Researcher: A tryptophan on a helix marks this site on the spliceosomal protein DIB1, and a 71-residue minibinder lies against it.

Target: MGSLTLQDLPSAWHVDQAILSEDTRIVTLRFGTSTQPSCMTMDNLLSKTAPLVQNFAVIYTVDNTAIKDFNAMYELYDPCTVMFFFRNKHIQVDFGTGNNNKINFEVGEKSELVDIMEAVYRGARKGRAGG

Starting binder: MTKEEYAKLMVEKFAERMEHLKEFLLKQYIEKNGGKIDPEELEKYQKKLEKRAKERFKSFVEDALKELRKQ

The predicted pose of the binder on its target:
């Protein structure tokens, strides 16, 4: 109702399956670890956001200290990183910050995160239609 | 769909995602440098992306084989 428990993906295989399995929804992955303060803040926001966006997004956490397979390729150098995927492709997030492929900064409120995810979804569907 | 057919499809989809990601990251790297990047620096970055993608692919295939063997 007011929040949902985020599912933690237990292996690199499960992460890749999650990215590949959604035809109609944005796959949202939070990379980091649940005990890191910035991840704790982001996880709290994502948990509260999940019920509001469940029609067009799924949200998972990935502990990238245990599952290191993505760190180099996705350049996961920050303690908390959120990335979006749609139909097996990573999706840009336009923040006007010059880093359009991930959220690696603090998001202040749930409503801001909802706005971001809605924009990601609309952009993904438009780009998906163009191929 | 058999488990083998599914695993093969997943490997193909994974390869497609890696190619798309390499292209995107390379484009972003060029844009961050305002289009004034030294060809040698660009080539070094491209080789780094290729190596990272090959390592991810190897890991993915190993995991796919493990999943097939559990059955």
């Amino acid at each position: 109702m007011g929040s949902l428990t985020l599912q933690d993906l237990p292996s690199a295989w499960h992460v890749d399956q999650a990215i590949l399995s959604e035809d109609t929804r944005i796959v949202t992955l939070r990379f980091g670890t649940s005990t890191q303060p910035s991840c704790m803040t982001m996880d709290n926001l994502l948990s509260k956001t999940a019920p509001l966006v469940q029609n067009f997004a799924v949200i998972y956490t990935v502990d990238n200290t245990a599952i290191k397979d993505f760190n180099a390729m996705y350049e996961l150098y920050d303690p908390c990183t959120v990335m979006f995927f749609f139909r097996n492709k990573h999706i840009q997030v336009d923040f006007g910050t010059g880093n359009n492929n991930k959220i690696n900064f603090e998001v202040g409120e749930k409503s801001e995160l909802v706005d971001i995810m809605e924009a990601v979804y609309r952009g993904a569907r438009k780009g998906r239609a163009g191929g | 769909m058999t488990k083998e057919e599914y695993a093969k499809l997943m490997v193909e989809k994974f390869a497609e995602r890696m190619e798309h990601l390499k292209e995107f990251l390379l484009k972003q790297y060029i844009e961050k440098n305002g289009g004034k990047i030294d060809p040698e620096e660009l080539e070094k970055y491209q080789k780094k992306l290729e190596k990272r993608a090959k390592e991810r692919f190897k890991s993915f295939v190993e995991d796919a084989l493990k999943e097939l063997r559990k059955q």

Modeller: The structures are computed, so every binding effect is a prediction rather than a measurement. The binder's first helix runs past target Leu20 toward the loop around His90. Its second faces target Trp13, Asp16, Met73 and Glu75.

Researcher: Any binding penalty from p.Arg17Asn + p.His20Trp in the binder?

Modeller: Yes, a large predicted penalty. Arg17 pairs with target Asp16 and hydrogen-bonds to Asn88, while His20 rests on target Lys89. The variant has no reliable pose. Asparagine may be too short, or tryptophan too bulky.

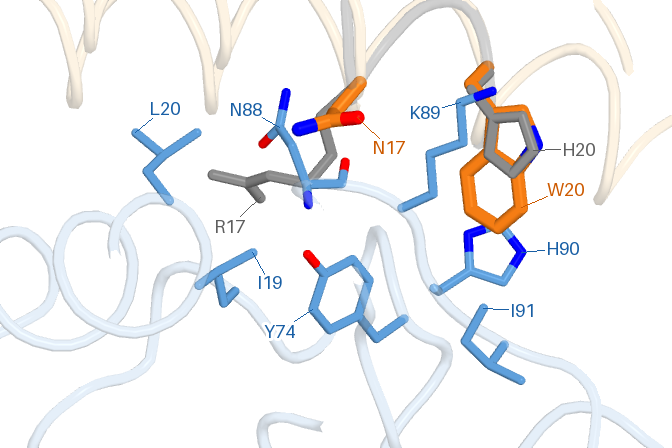
Mutations p.Arg17Asn + p.His20Trp laid onto the earlier pose near target Asn88 and Lys89, with old side chains gray, new ones orange and target residues blue. The close-ups each come from a single predicted structure, whose polar contacts are dashed; the description keeps to bonds found in a majority of the models.

Researcher: Does p.His20Asn + p.Glu31Lys reduce affinity?

Modeller: No, predicted affinity increases, and this becomes the baseline. Asn20 only grazes target Lys89, where histidine rested, and Lys31 brushes target Asn100, where glutamate had no lasting contact. Such light contacts don't explain the gain.

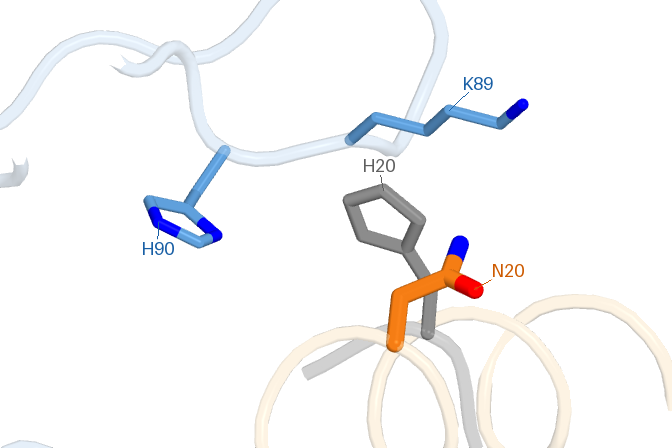
Mutation p.His20Asn beside target Lys89 and His90.

Researcher: Is p.Leu25Val + p.Leu49Lys an upgrade over that baseline?

Modeller: No, it's a steep predicted downgrade, with no dependable pose. Both leucines only skim target Met73, so they may matter more for holding the binder's helices together.

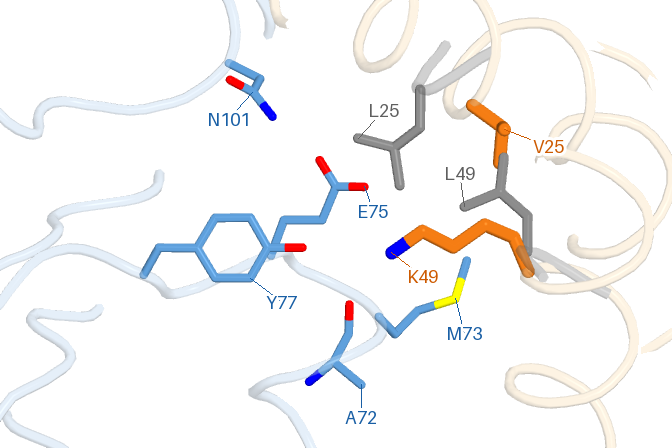
Mutations p.Leu25Val + p.Leu49Lys laid onto the earlier pose near target Met73 and Glu75.

Researcher: Any penalty from p.Arg17Tyr + p.Leu21Ala?

Modeller: None; it's a predicted bonus, and both carry forward. Tyr17 gives up the salt bridge to target Asp16, but lies against Ile19, Leu20, Phe85 and Asn88 and hydrogen-bonds to Tyr74. Ala21 largely withdraws from target Met73, Tyr74 and His90. A hydroxyl-tipped ring plausibly suits this mostly nonpolar pocket, and alanine may make room for it.

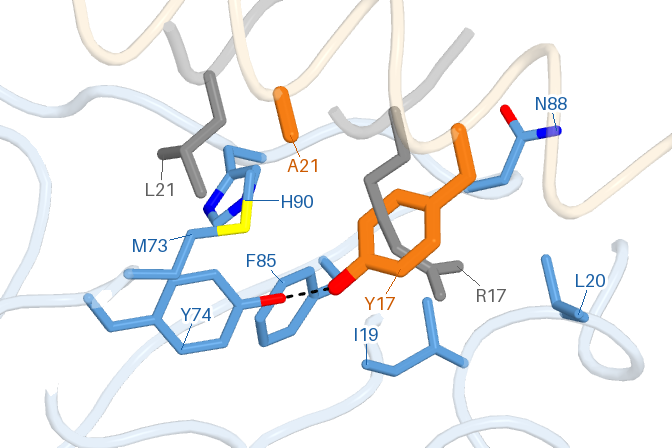
Mutations p.Arg17Tyr + p.Leu21Ala among target Ile19, Leu20, Met73, Tyr74 and Phe85.

Researcher: Does p.Phe24Leu + p.Tyr45Leu reduce affinity?

Modeller: Yes, predicted affinity falls sharply. Leu24 keeps target His90 and Gln92 but loses Ile91 and Asn101. Leu45 has no hydroxyl to continue tyrosine's hydrogen bond to target Glu75, and binder Gln28 loses its bond to target Gln92. Any of these could contribute.

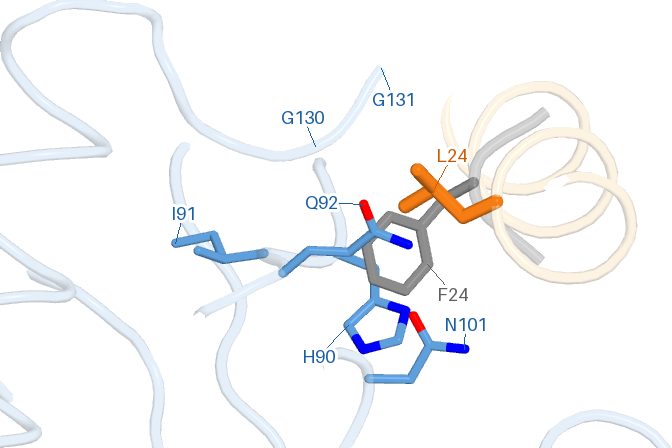
Mutation p.Phe24Leu near target His90, Ile91, Gln92 and Asn101.

Researcher: Is p.Asn20Tyr + p.Ala64Glu an upgrade?

Modeller: No, it's a major downgrade in the prediction, with no trustworthy pose. Asn20 sits against target Lys89, and Ala64 against target Trp13. A ring may crowd the loop, or glutamate may fit poorly against the indole.

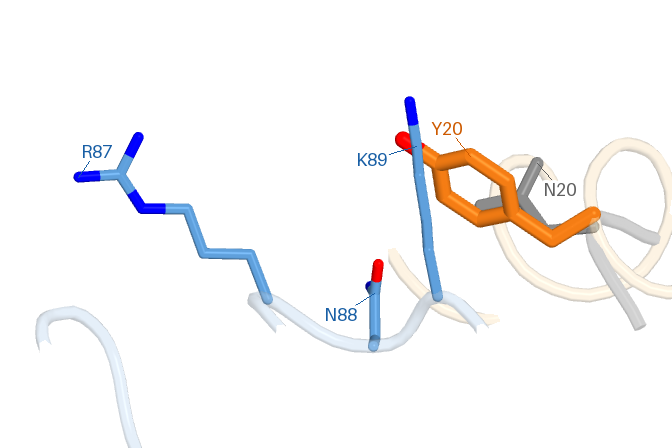
Mutation p.Asn20Tyr laid onto the earlier pose by target Asn88 and Lys89.

Researcher: Any penalty from p.Phe24Gln + p.Tyr45Thr?

Modeller: Yes, a heavy predicted one, and the pose is uncertain. Glutamine replaces the nonpolar surface against target His90 and Gln92, and threonine is probably too short to reach target Glu75. Again the two effects are entangled.

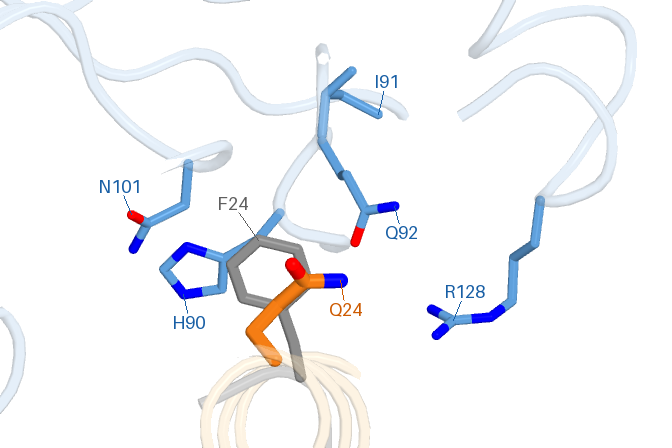
Mutation p.Phe24Gln laid onto the earlier pose near target His90 and Gln92.

Researcher: Does p.Asn20Phe + p.Lys27Met reduce affinity?

Modeller: Yes, modelled affinity drops greatly. Phe20 still meets target Lys89, and Met27 removes a positive charge near target Arg128, though binder Met18 slips off target Met73. The contacts explain little, but each variant with a large ring at position 20 has fared badly.

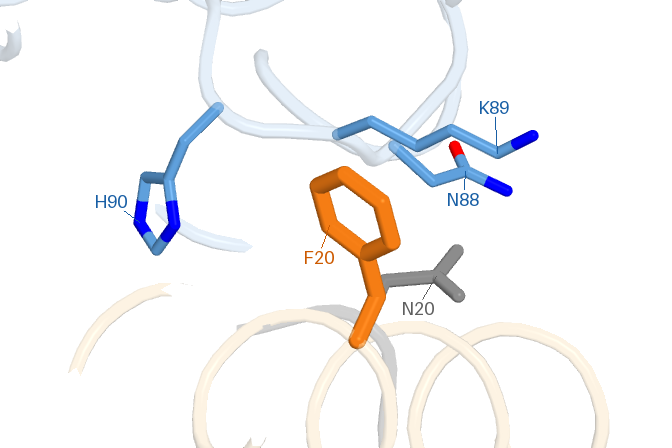
Mutation p.Asn20Phe beside target Asn88, Lys89 and His90.

Researcher: Is p.Tyr17Leu + p.Arg56Met an upgrade?

Modeller: No, it's a large predicted downgrade, without a credible pose. Leucine can't make Tyr17's hydrogen bond to target Tyr74, and methionine can't make Arg56's salt bridge to target Asp16. Nonpolar bulk alone seems insufficient at one or both positions.

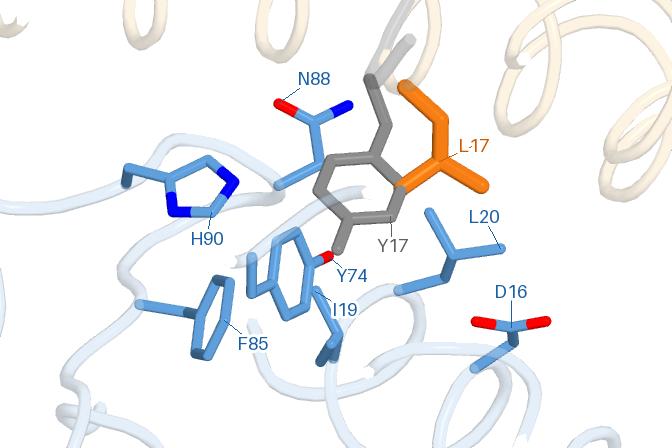
Mutation p.Tyr17Leu laid onto the earlier pose near target Leu20, Tyr74 and Phe85.

Researcher: Any penalty from p.Asp63Arg + p.Glu67Asp?

Modeller: Yes, a severe predicted penalty, with no settled pose. Both original residues lean on target Trp13. Reversing one charge and shortening the other side chain may disturb that fit.

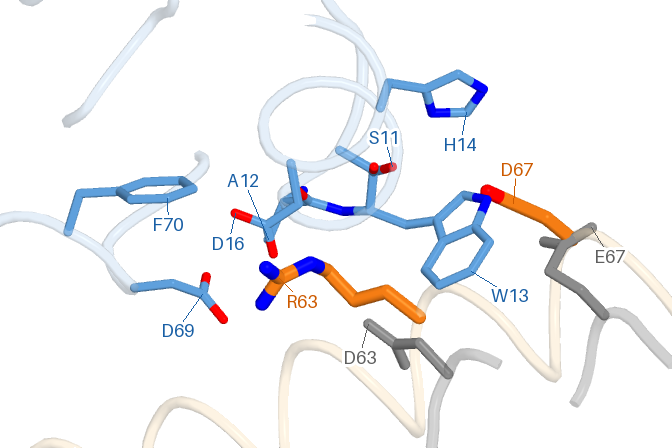
Mutations p.Asp63Arg + p.Glu67Asp laid onto the earlier pose around target Trp13.

Researcher: Does p.Phe14Tyr + p.Leu25Val reduce affinity?

Modeller: Yes, predicted affinity plunges, and the placement is unreliable. Phe14 lies against target Asp16 and Leu20, where a hydroxyl may not fit. Leu25 covers target Met73, and its replacement by valine, which is shorter and less suited to helices, recurs from an earlier poor variant.

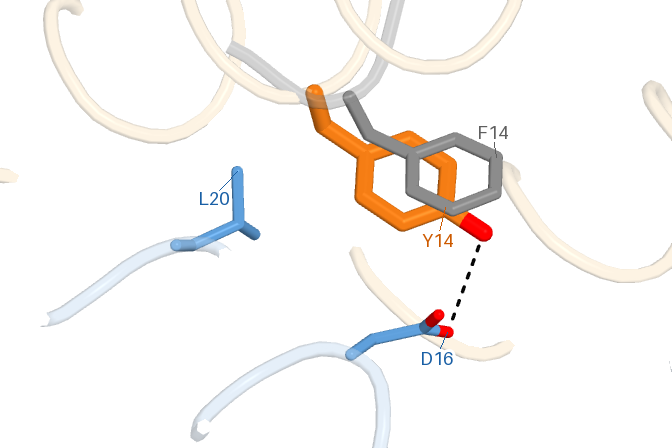
Mutation p.Phe14Tyr beside target Asp16 and Leu20.

Researcher: Is p.Lys31Gly + p.Arg56Lys an upgrade?

Modeller: No, it's a big predicted downgrade, with no convincing pose. Lysine keeps the charge but may not match how Arg56 pairs with target Asp16 and rests on Phe70. Lys31 hardly reaches the target, but glycine could loosen its helix.

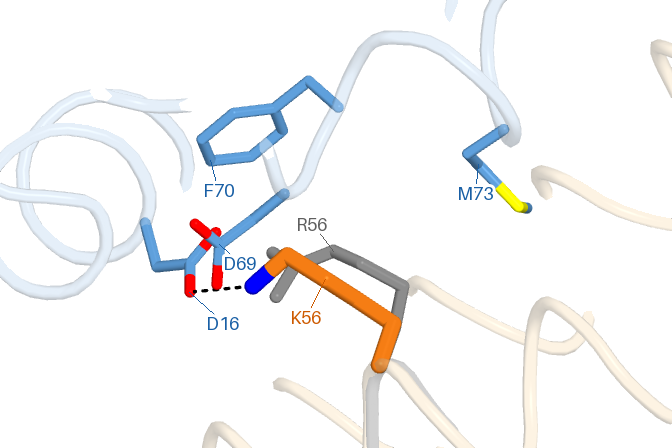
Mutation p.Arg56Lys near target Asp16 and Phe70.

Researcher: Any penalty from p.Ala21His + p.Gln28Gly?

Modeller: Yes, a large computed penalty. His21 gains on alanine, meeting target Tyr74 and hydrogen-bonding to the Met73 backbone. But Gly28 loses glutamine's bond to target Gln92 and its contact with Asn101, which may outweigh that gain.

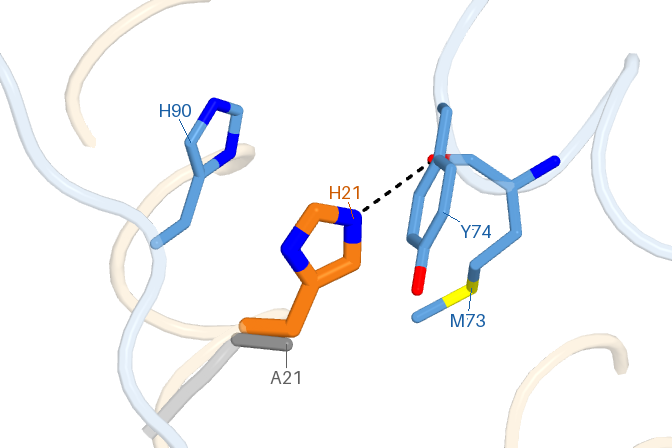
Mutation p.Ala21His beside target Met73, Tyr74 and His90.

Researcher: Does p.Leu25Ala + p.Gln28Asn reduce affinity?

Modeller: Yes, predicted affinity decreases greatly. Ala25 still touches target Met73, and Asn28 hydrogen-bonds to target Asn101 instead of Gln92. Binder Phe24 gains contacts, but Tyr17 leaves target Phe85. The shorter side chains may let the helix settle differently.

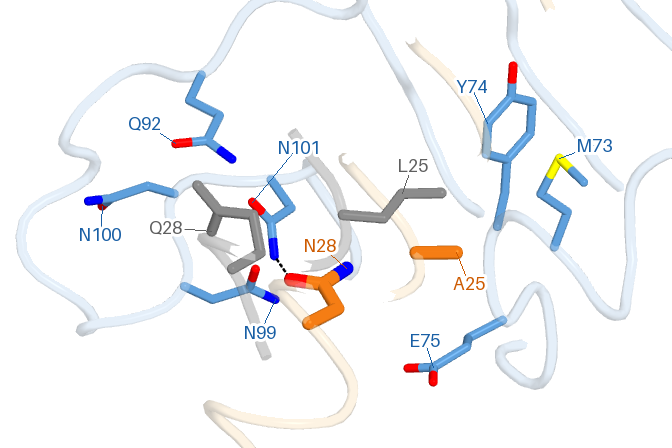
Mutations p.Leu25Ala + p.Gln28Asn near target Met73, Gln92 and Asn101.

Researcher: Is p.Lys27Leu + p.Asp63Glu an upgrade?

Modeller: No, it's a marked downgrade in the model, with no firm pose. Leucine removes the like charge near target Arg128, and glutamate only lengthens the acid that lies against target Trp13. Those contacts don't account for so large a loss.

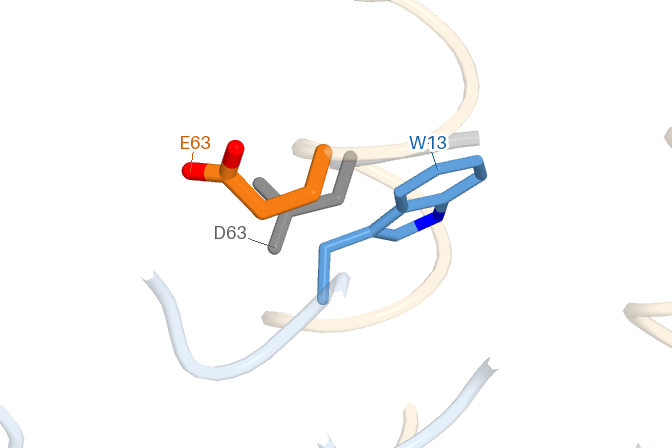
Mutation p.Asp63Glu beside target Trp13.

Researcher: Any penalty from p.Phe24Val + p.Phe60Tyr?

Modeller: None; the prediction is a bonus, and this is the new baseline. Tyr60 keeps phenylalanine's contacts with target Trp13, Asp16 and Leu20, and adds a hydrogen bond to target Gln17 as binder Tyr6 loses its own. Val24 retains only target His90 and Gln92, while binder Asn20 now bonds to the target's His90 backbone, and Gln28 switches from Gln92 to the Gly98 backbone. Either mutation could be responsible, but position 24 evidently can do without a ring.

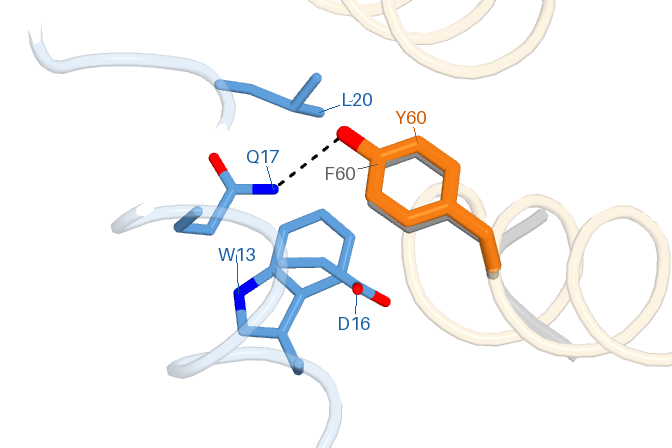
Mutation p.Phe60Tyr among target Trp13, Asp16, Gln17 and Leu20.

Researcher: Does p.Leu25Gln + p.Lys32Arg reduce affinity?

Modeller: No, predicted affinity seems steady, so the baseline stays. Gln25 keeps leucine's contact with target Met73 and adds hydrogen bonds to its backbone and to Asn101. Arg32 pairs with target Glu75, where lysine had no lasting partner. The cost of shedding water may offset these polar gains.

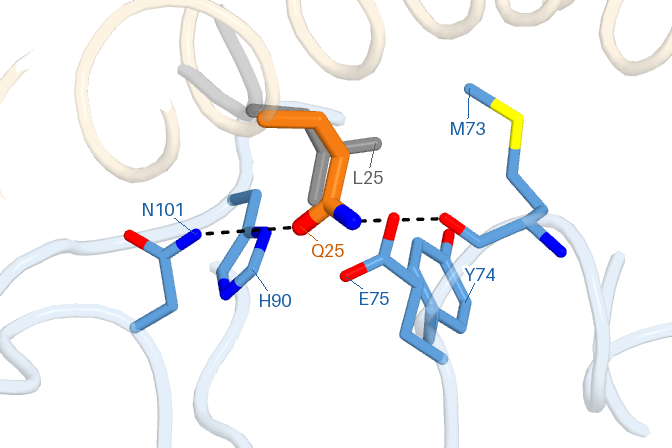
Mutation p.Leu25Gln near target Met73 and Asn101.

Researcher: Is p.Tyr17Glu + p.Arg52Glu an upgrade?

Modeller: No, it's a deep predicted downgrade, leaving no reliable pose. Glu17 would put a charge in the pocket by target Ile19 and Phe85. Arg52 bonds to the target's Ala72 backbone and pairs with Glu75, which a glutamate would probably repel.

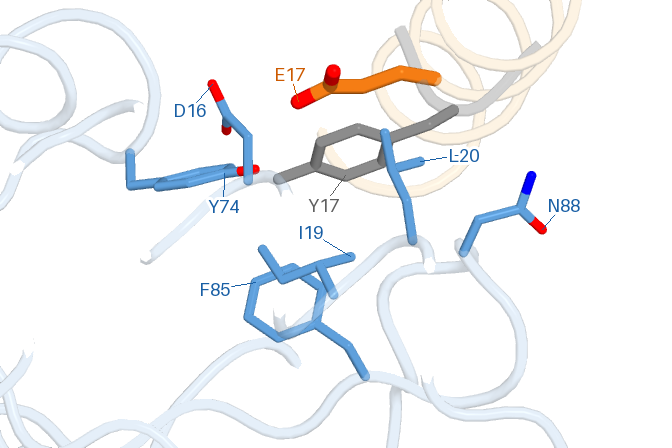
Mutation p.Tyr17Glu laid onto the earlier pose near target Ile19, Tyr74 and Phe85.

Researcher: Any penalty from p.Lys32Arg + p.Val61Lys?

Modeller: None predicted, and no bonus either, so neither is kept. Arg32 again gains a salt bridge to target Glu75, while position 61 stays off the target with either residue. That bridge seems to add little, perhaps because binder Tyr45 and Arg52 already engage Glu75.

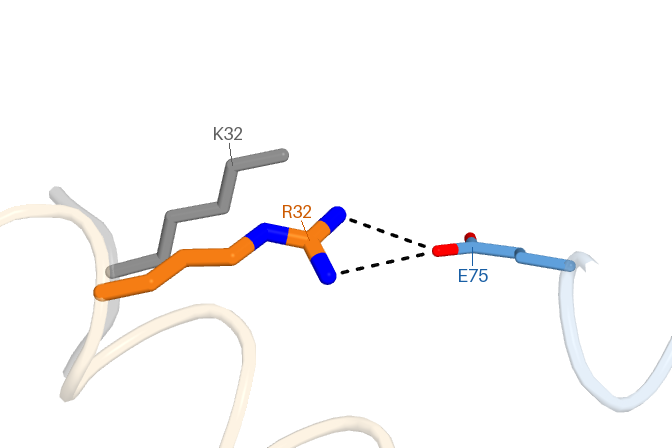
Mutation p.Lys32Arg beside target Glu75.

Researcher: Which design comes out best overall?

Modeller: The one carrying p.Arg17Tyr + p.His20Asn + p.Leu21Ala + p.Phe24Val + p.Glu31Lys + p.Phe60Tyr. It is predicted to bind far better than the start, with a confidently modelled interface.

Final binder: MTKEEYAKLMVEKFAEYMENAKEVLLKQYIKKNGGKIDPEELEKYQKKLEKRAKERFKSYVEDALKELRKQ

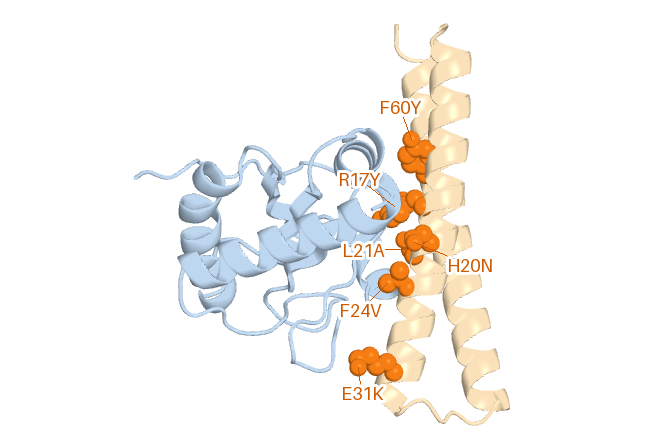
The whole final complex, with the target pale blue, the binder pale orange and side chains that differ from the start as orange spheres.

Researcher: What does this target want from a binder?

Modeller: With the caution that every mutation came paired, the predictions favor tyrosines that both pack and hydrogen-bond: Tyr17 in the pocket by target Ile19, Phe85 and Tyr74, and Tyr60 by target Trp13 and Gln17. Binder Met10 and Phe14 cover target Leu20, while Asp63, Ala64 and Glu67 flank target Trp13. The target's acids suit long partners, with Arg56 for Asp16, and Arg52 and Tyr45 for Glu75.

Along the first helix, the predictions favor modest side chains at 20, 21 and 24, leucine or glutamine at 25 against target Met73, and Gln28 reaching the target's Gly98 to Asn101 loop. They disfavor variants with large rings at 20, short residues at 25 or 28, glycine in that helix, or acids at 17 and 52.